# Nanobody mutations against a HicB-like antitoxin, step by step

The target is a HicB-like antitoxin domain from Pseudomonas.

Target sequence: MHYPIIIEWGDERTAPGIEIPDIPGAVTAGATFEEAYDAAIEIVQTLLQKIRAEGLQIPLPTSVNKHRDNPEFAGRGWGMLKI

Starting nanobody, the first parent, numbered sequentially along the chain: QVQLVESGGGSVQAGGSLRLSCAASGTVGNILLMGWFRQAPGKEREGVAALFVKNGRAYYADSVKGRFTVSLDNAKNTVYLQMNSLKPEDTALYYCAAYVIVLRGGIISSIDDYWGQGTQVTVSA

Here is the predicted structure of the unmutated complex.
């Protein structure tokens, strides 16, 4: 599965970070983008495992195009999180 | 540290309704998902209904869709389960749980779960 992510690349004042629109509240950061990305993988994998183990529906990924039409996410940089 | 305090369990006849409440306290700002889980005697625990705290988006087990509603009062950090059209097969110990983001050095490192004590729901024919 591929979850669209909002990428904050960071700079000398801000840490790189990732937000996952299809998993509300899942925001990771790290000293590097790779650290934020690895944290995002682990958090999503852990959450989906817990949800599936209990027999609930999982939050499925939706397309980047659907999220880009949302004004809240306008002008953001996008990537994909492979799970 | 999150504490969960449950209320609203009891006995009803089939076709009846109950409303469960679960108040969260402590470090509630990192709660990702809250919900209700149940375990009947001799069965594995199963998810009933849950929602993301940030936007209230809810997810249900197929067995309760259309009969149960999970909701959140953000001001009180309280999640509710409205159970309508109850059936004997809904009889179980119902738990509230919260999935909480754990930070180490300001970086997300894991998800921990916190569980309430459980409240009994008994539905008689």
């Amino acid at each position: 599965m591929h979850y669209p992510i909002i990428i904050e690349w960071g700079d000398e004042r801000t840490a790189p970070g990732i937000e996952i629109p299809d998993i509300p509240g899942a925001v990771t950061a790290g000293a590097t983008f790779e650290e934020a990305y690895d944290a995002a993988i682990e958090i999503v994998q852990t959450l989906l495992q817990k949800i599936r183990a209990e027999g609930l529906q999982i939050p499925l990924p939706t397309s980047v195009n659907k999220h880009r039409d949302n004004p809240e996410f306008a002008g953001r940089g996008w990537g994909m999180l492979k799970i | 540290q999150v504490q969960l305090v449950e209320s609203g369990g009891g006995s009803v006849q089939a076709g009846g309704s109950l409303r469960l409440s679960c108040a969260a306290s402590g470090t509630v700002g990192n709660i990702l998902l809250m919900g209700w889980f149940r375990q009947a005697p001799g069965k594995e625990r199963e998810g009933v209904a849950a929602l993301f705290v940030k936007n209230g988006r809810a997810y249900y087990a197929d067995s309760v869709k259309g009969r149960f509603t999970v909701s959140l009062d953000n001001a009180k950090n309280t999640v509710y389960l409205q159970m309508n059209s109850l059936k004997p097969e809904d009889t179980a110990l119902y738990y509230c749980a919260a999935y909480v983001i754990v930070l180490r050095g300001g970086i997300i490192s894991s998800i921990d779960d916190y569980w309430g004590q459980g409240t009994q729901v008994t539905v008689s024919a």

All structures and effects described here were computed from modelled interfaces; none was measured in an experiment.

1. Asparagine 55 sits in CDR2 of the binder. Would asparagine 55 to isoleucine be a predicted gain or loss for binding to the target?

Result: A loss, and a large one in the prediction. The parent stays as it is. Asn55 rests against the target's Pro24, and with Ile55 the model no longer settles on a trustworthy placement of the binder. The contacts don't explain this, since a greasy side chain beside a proline looks reasonable on paper.

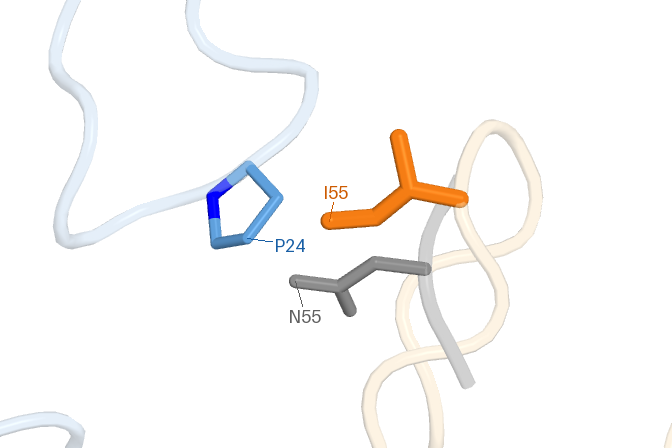
Close-up of asparagine 55 to isoleucine near the target's Pro24, with the old side chain gray, the new one orange and the target blue. Each close-up shows one of several predicted models, with close polar atoms joined by dashes; only those that persist from model to model count as bonds in the text.

2. This step pairs leucine 32 to arginine, in CDR1, with phenylalanine 52 to threonine, in CDR2. Is the binder predicted to attach to the target better than before?

Result: No, it is predicted to attach far less well, so the parent is kept. Leu32 packs against the target's Gly25 and Leu47, while Phe52 covers Ile23, Pro24, Leu47 and Pro59. With both replaced, no reliable docking emerges. A likely reason is that a charged side chain and a small polar one replace two greasy ones on a mostly nonpolar patch. The two mutations can't be judged separately here.

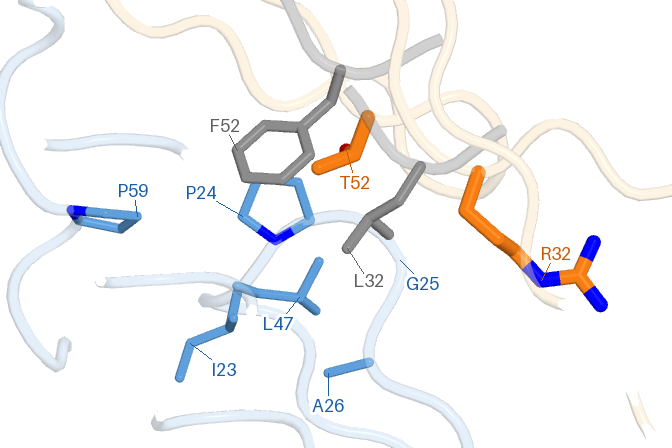
Close-up of leucine 32 to arginine and phenylalanine 52 to threonine, with the target's Ile23, Pro24, Gly25, Ala26, Leu47 and Pro59.

3. Here valine 53 to threonine, in CDR2, comes with isoleucine 107 to tyrosine, in CDR3. In which direction does the pair push predicted binding?

Result: Nowhere; the prediction stays about level, and the parent is unchanged. Residue 53 has no steady contact with the target before or after. Ile107 packs on the target's Gly30, and Tyr107 reaches Ala29 as well. The larger aromatic side chain probably finds a little more surface, but in this parent the extra contact brings no predicted benefit.

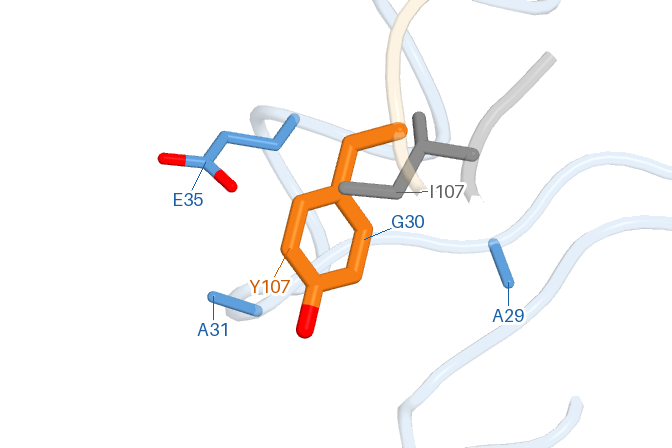
Close-up of isoleucine 107 to tyrosine, with the target's Ala29, Gly30, Ala31 and Glu35.

4. Isoleucine 107 to tyrosine returns, now joined by leucine 32 to tyrosine in CDR1. What verdict does the prediction give the pair?

Result: Unfavourable; predicted binding drops sharply, and the parent remains. Leu32 had packed on the target's Gly25 and Leu47, and Ile107 on Gly30, but the new complex can't be modelled with any certainty. Since tyrosine 107 is tolerated in step 3, suspicion falls on position 32. There, tyrosine brings extra bulk and a polar hydroxyl to a spot where leucine makes purely greasy contacts.

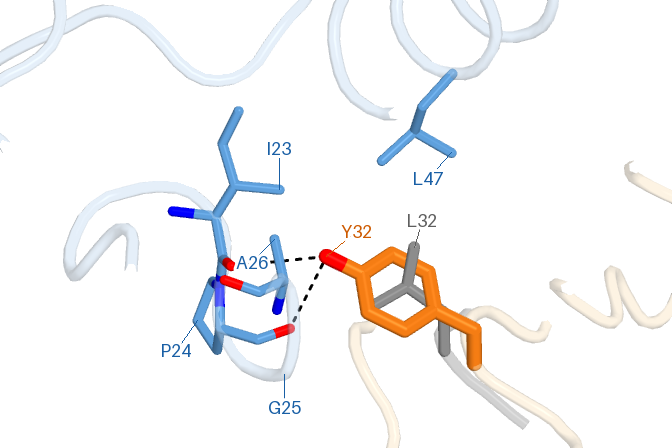
Close-up of leucine 32 to tyrosine, with the target's Ile23, Pro24, Gly25, Ala26 and Leu47.

5. Phenylalanine 52 to tyrosine, in CDR2, is combined with tyrosine 99 to leucine, in CDR3. Is this variant predicted to be worse at binding the target than the parent?

Result: Yes, it is predicted to be much worse, and the parent stands. Phe52 packs on the target's Ile23, Pro24, Leu47 and Pro59, and Tyr99 lies against Lys50. Neither set of contacts can be traced afterwards, because the modelled placement becomes unreliable. The mutations put a hydroxyl on one ring and remove the other ring altogether; either change could be responsible.

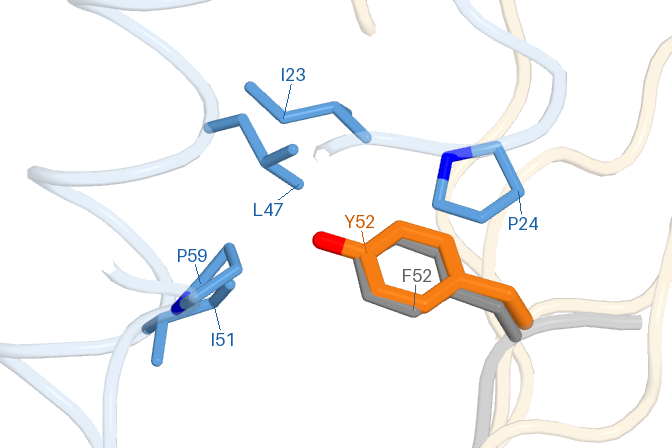
Close-up of phenylalanine 52 to tyrosine, with the target's Ile23, Pro24, Leu47, Ile51 and Pro59.

6. Now position 52 is tested alone, with phenylalanine 52 to leucine. Would this be a predicted gain or loss for binding?

Result: A loss, again a large one by prediction, and the parent carries on. Leucine is still greasy, yet the model can't place the binder dependably once the ring is gone. Phe52 touches four target residues, Ile23, Pro24, Leu47 and Pro59. The smaller, non-aromatic side chain probably can't cover that patch as well. With only one mutation in play, the predicted drop belongs to this position.

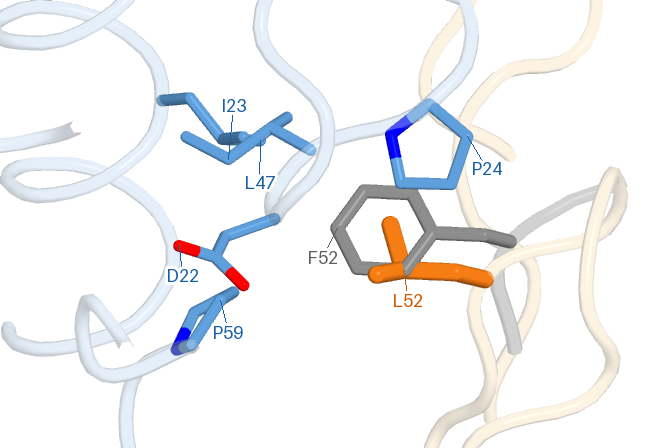
Close-up of phenylalanine 52 to leucine, with the target's Asp22, Ile23, Pro24, Leu47 and Pro59.

7. Two neighbours in CDR3 change together: serine 109 to aspartate and serine 110 to glycine. Is the binder predicted to attach better than before?

Result: No, about as before, so the parent is retained. Ser109 only grazes the target's Glu42 and Ile43, and Ser110 only grazes Ile43. Afterwards, Asp109 and Gly110 each make slight contact with Glu42. An acidic side chain beside a glutamate isn't an obvious match, but contacts this light probably leave little to win or lose.

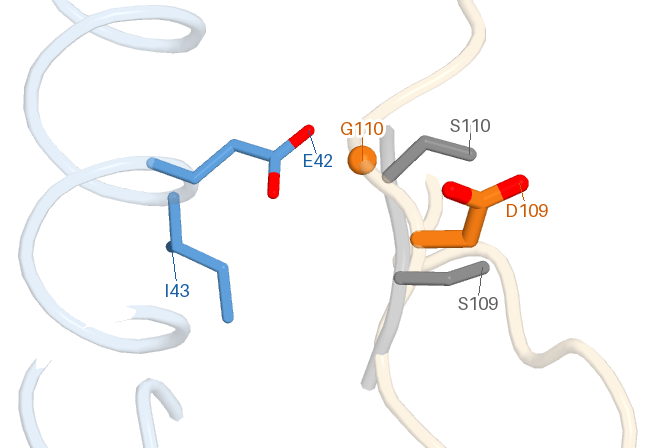
Close-up of serine 109 to aspartate and serine 110 to glycine, with the target's Glu42 and Ile43.

8. Phenylalanine 52 to leucine comes back, this time with tyrosine 99 to phenylalanine in CDR3. In which direction does the pair push predicted binding?

Result: Downward, and steeply, according to the model; the parent holds. As in step 6, the complex loses its dependable placement, and with it the packing of Phe52 on Ile23, Pro24, Leu47 and Pro59 and of Tyr99 on Lys50. Leucine 52 alone is enough to account for the outcome. Phenylalanine 99, which keeps the ring and drops only the hydroxyl, therefore remains unjudged.

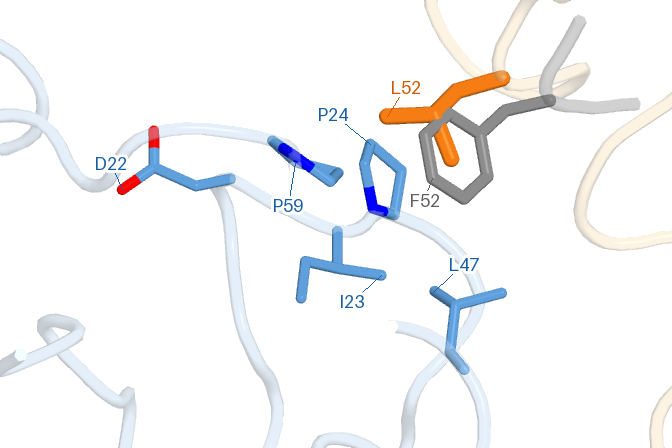
Close-up of phenylalanine 52 to leucine, with the target's Asp22, Ile23, Pro24, Leu47 and Pro59.

9. Serine 109 to valine is paired with serine 110 to glycine, both in CDR3. What verdict does the prediction give?

Result: Neutral; predicted binding is flat, and the parent doesn't change. Val109 loses the light touch that Ser109 had on the target's Glu42 and Ile43, while Gly110 still brushes Ile43. Together with step 7, this suggests that position 109 is lightly used: neither an acidic nor a greasy side chain shifts the prediction.

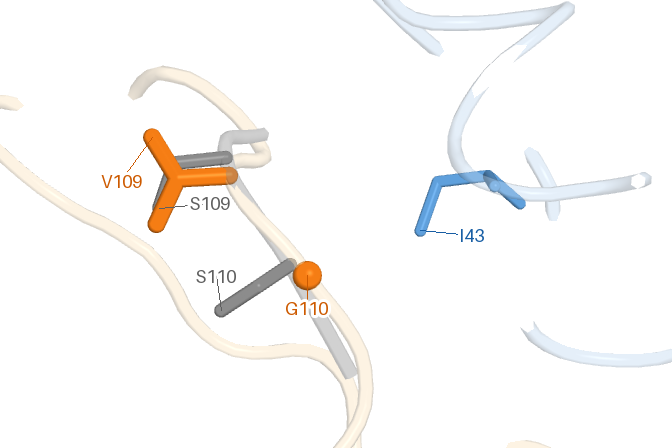
Close-up of serine 109 to valine and serine 110 to glycine, with the target's Ile43.

10. Leucine 33 to phenylalanine, in CDR1, is tried with serine 110 to glycine, in CDR3. Is this variant predicted to be worse at binding the target than the parent?

Result: No, it is predicted to be better, and both mutations enter the new parent. Leu33 packs on the target's Ile51; Phe33 keeps that contact and adds Leu56. The larger aromatic side chain probably covers more greasy surface. Glycine 110 touches Ile43 as lightly as the serine did and appears in two earlier level results, so phenylalanine 33 is the likelier source of the gain, though the pair isn't separated here.

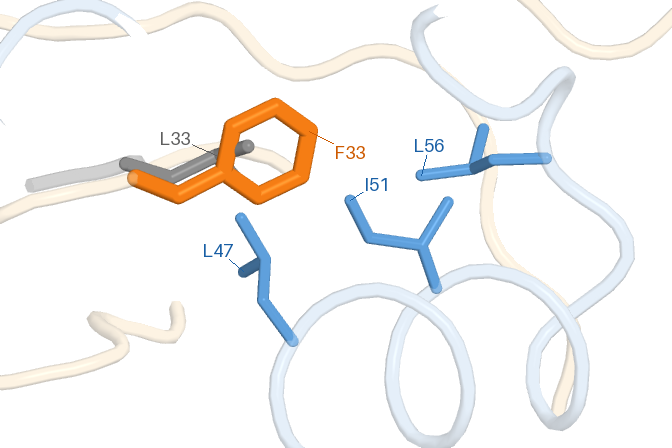
Close-up of leucine 33 to phenylalanine, with the target's Leu47, Ile51 and Leu56.

11. Isoleucine 107 to tyrosine, in CDR3, is now tested alone in the new parent. Is it a predicted gain or loss for binding?

Result: A gain, by prediction, and tyrosine 107 joins the parent. In this parent Ile107 has no steady contact with the target. Tyr107 packs on Ala29 and Gly30, and its side chain hydrogen-bonds to the backbone of Ala31. A ring that can pack and a hydroxyl that can hydrogen-bond plausibly suit this strand edge and loop. The same mutation is level in step 3, where the parent differs and threonine 53 comes along, so its value seems to depend on context.

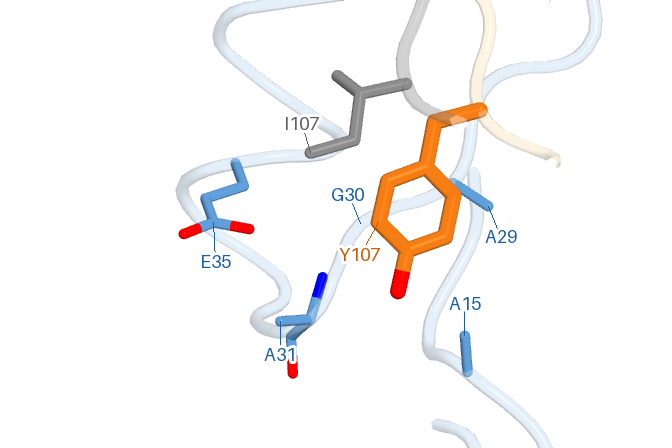
Close-up of isoleucine 107 to tyrosine, with the target's Ala15, Ala29, Gly30, Ala31 and Glu35.

12. Two CDR3 positions change at once: tyrosine 99 to histidine and isoleucine 111 to threonine. Is the binder predicted to attach better than before?

Result: No, it is predicted to attach far less well, and the parent stays. Tyr99 packs on the target's Leu47 and Lys50, and Ile111 on Ile43, Thr46, Leu47 and Lys50. After the change, the model offers no placement worth trusting. Both new side chains are smaller and more polar, which probably suits this largely greasy helix face poorly. Which one does more harm is unknown.

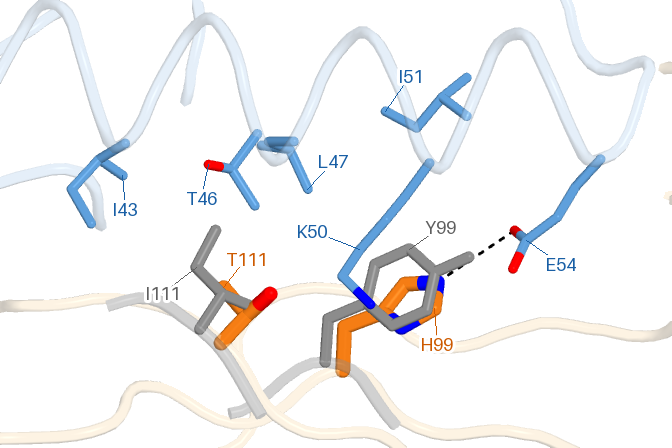
Close-up of tyrosine 99 to histidine and isoleucine 111 to threonine, with the target's Ile43, Thr46, Leu47, Lys50, Ile51 and Glu54.

13. Isoleucine 108 to leucine and glycine 110 to isoleucine, both in CDR3, are made together. In which direction do they push predicted binding?

Result: Nowhere; the prediction is about level, and the parent is kept. Ile108 gives up its packing on the target's Thr28 and Ile43, leaving Leu108 just skimming Glu42. Ile110 adds only light touches on Glu42 and Ile43. Elsewhere, the binder's Leu32 gains Ile23, and its Ile101 gains Ala26 and Ile43. These new greasy contacts may offset the lost ones.

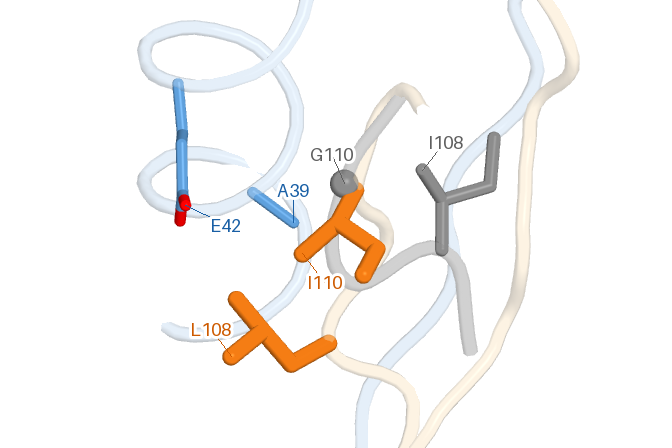
Close-up of isoleucine 108 to leucine and glycine 110 to isoleucine near the target's Ala39 and Glu42, with the old binder laid onto the new pose.

14. Threonine replaces a greasy residue twice: leucine 32 to threonine in CDR1 and isoleucine 101 to threonine in CDR3. What verdict does the prediction give?

Result: Unfavourable; predicted binding goes down plainly, and the parent remains. Leu32 loses its packing on the target's Gly25 and Leu47, leaving Thr32 with a faint touch on Pro24. Ile101 had only skimmed Gly25, and Thr101 has no steady contact. The binder's Ile108 also lets go of Thr28. Shorter, more polar side chains probably cover this nonpolar surface less well, with position 32 having more to lose.

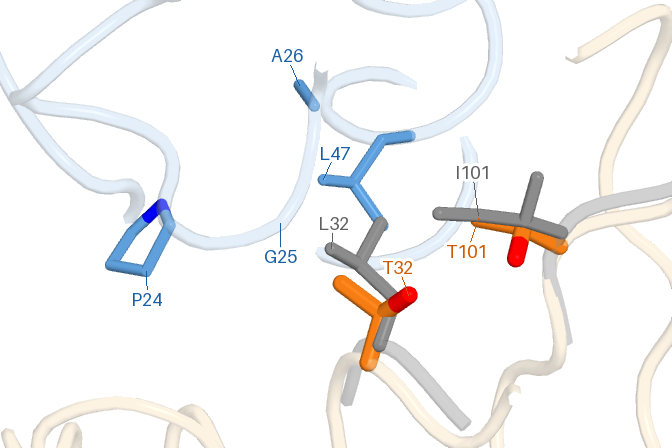
Close-up of leucine 32 to threonine and isoleucine 101 to threonine, with the target's Pro24, Gly25, Ala26 and Leu47.

15. Arginine 57 to glutamate, in CDR2, is joined by isoleucine 101 to leucine, in CDR3. Is this variant predicted to be worse at binding the target than the parent?

Result: No, it is predicted to be better, and both mutations are carried forward. Arg57 sits near the target's Lys66, two positive charges together; Glu57 removes that clash and lightly touches Pro24. Leu101 now packs on Ile43, where Ile101 only grazed Gly25. Nearby, Phe33 gains Leu47, Lys54 gains Gly25, and Leu32 swaps Leu47 for Ala26, while Ile108 loses Thr28 and Ile43. Charge relief and new greasy packing could both contribute; the step doesn't separate them.

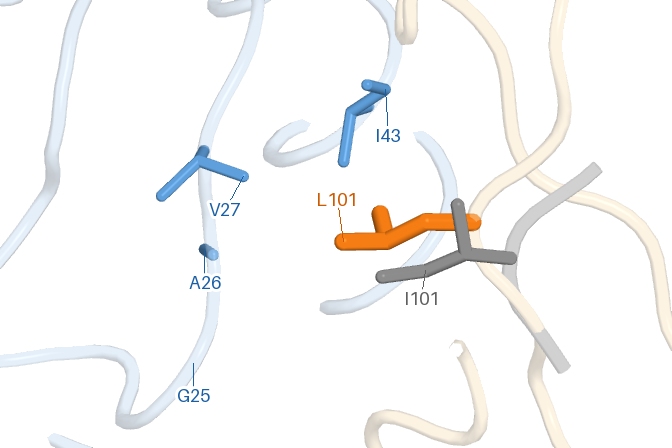
Close-up of isoleucine 101 to leucine, with the target's Gly25, Ala26, Val27 and Ile43.

16. Glycine 110 to serine, in CDR3, restores the starting residue in the current parent. Is it a predicted gain or loss for binding?

Result: Neither one; the prediction barely moves, and the parent keeps its glycine. Gly110 brushes the target's Ile43, and Ser110 brushes Glu42 and Ile43. A small hydroxyl at the margin probably adds little. This also supports the reading of step 10, in which phenylalanine 33 is the more likely source of the gain.

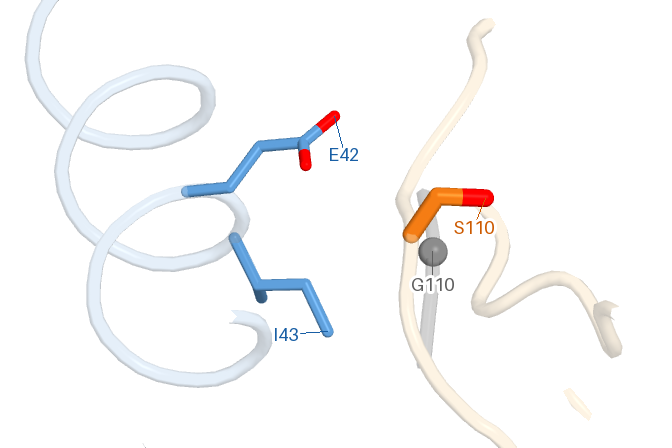
Close-up of glycine 110 to serine, with the target's Glu42 and Ile43.

17. Two CDR2 positions change: phenylalanine 52 to tryptophan and tyrosine 59 to glutamate. Is the binder predicted to attach better than before?

Result: No, about as before, and the parent stands. Trp52 keeps every contact of Phe52, on Ile23, Pro24, Leu47 and Pro59, and adds Ile51. Glu59 gives up the packing of Tyr59 on Gln57, Ile58 and Pro59 for light touches on Leu56 and Gln57, and the binder's Phe33 loses Leu47. The larger ring at 52 may be compensating for the lost packing at 59, though the pair can't show it.

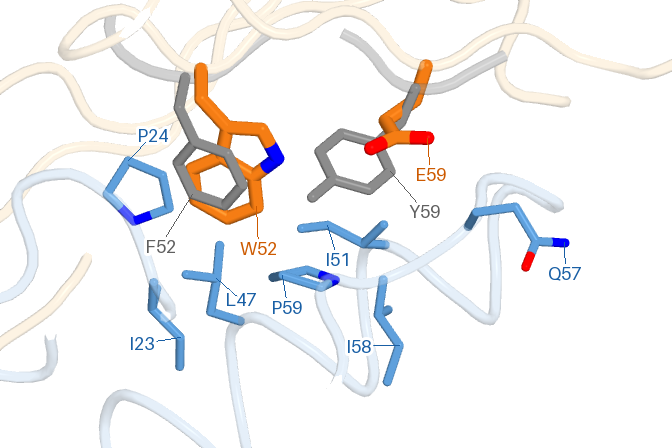
Close-up of phenylalanine 52 to tryptophan and tyrosine 59 to glutamate, with the target's Ile23, Pro24, Leu47, Ile51, Gln57, Ile58 and Pro59.

The overall best is the parent left by step 15. It carries phenylalanine 33, glutamate 57, leucine 101, tyrosine 107 and glycine 110, and is predicted to bind far better than the starting nanobody.

Final nanobody sequence: QVQLVESGGGSVQAGGSLRLSCAASGTVGNILFMGWFRQAPGKEREGVAALFVKNGEAYYADSVKGRFTVSLDNAKNTVYLQMNSLKPEDTALYYCAAYVLVLRGGYISGIDDYWGQGTQVTVSA

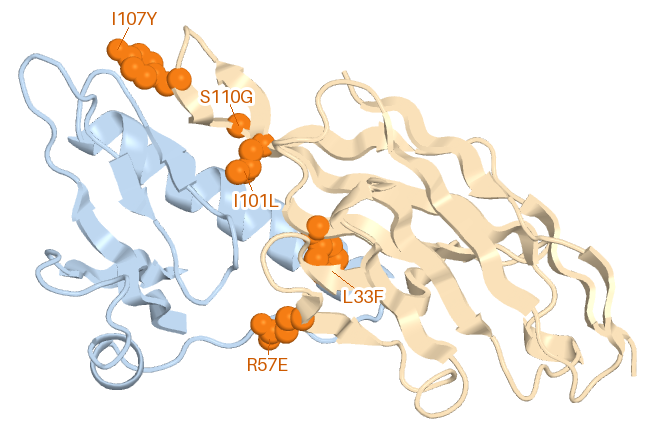
The whole final complex, with the target pale blue, the binder pale orange and the side chains that differ from the start shown as orange spheres.

What this target wants from a binder

The predictions favor a broad greasy surface against the target's Ile23 to Ala26 loop, its helix around Ile43, Leu47 and Ile51, and the nearby Leu56 to Pro59 stretch. Position 52 matters most clearly. It wants a large, mainly nonpolar aromatic: phenylalanine works and tryptophan appears tolerated, while leucine alone fails badly. Tyrosine and threonine also fail there, but only alongside other mutations.

Position 32 favors leucine; arginine, tyrosine and threonine all fare worse, each with a partner. Position 33 seems to reward phenylalanine, and position 101 may prefer leucine. Position 107 favors tyrosine in the improved parent, where it packs and hydrogen-bonds around Ala29 to Ala31.

Positions 99 and 111 are best left as tyrosine and isoleucine, since changing both to smaller, more polar residues is predicted to be very costly, though neither is tested alone. Asparagine 55 is also worth keeping, even without a clear reason. Near Lys66, avoiding a positive charge at position 57 looks sensible, though that benefit is not isolated. Positions 109 and 110 are forgiving and offer little to gain.

The framework contacts with Glu54, a salt bridge from Arg45 and a backbone hydrogen bond from Gly47, are present in both the starting and final models. No step tests them, so keeping them is the cautious choice.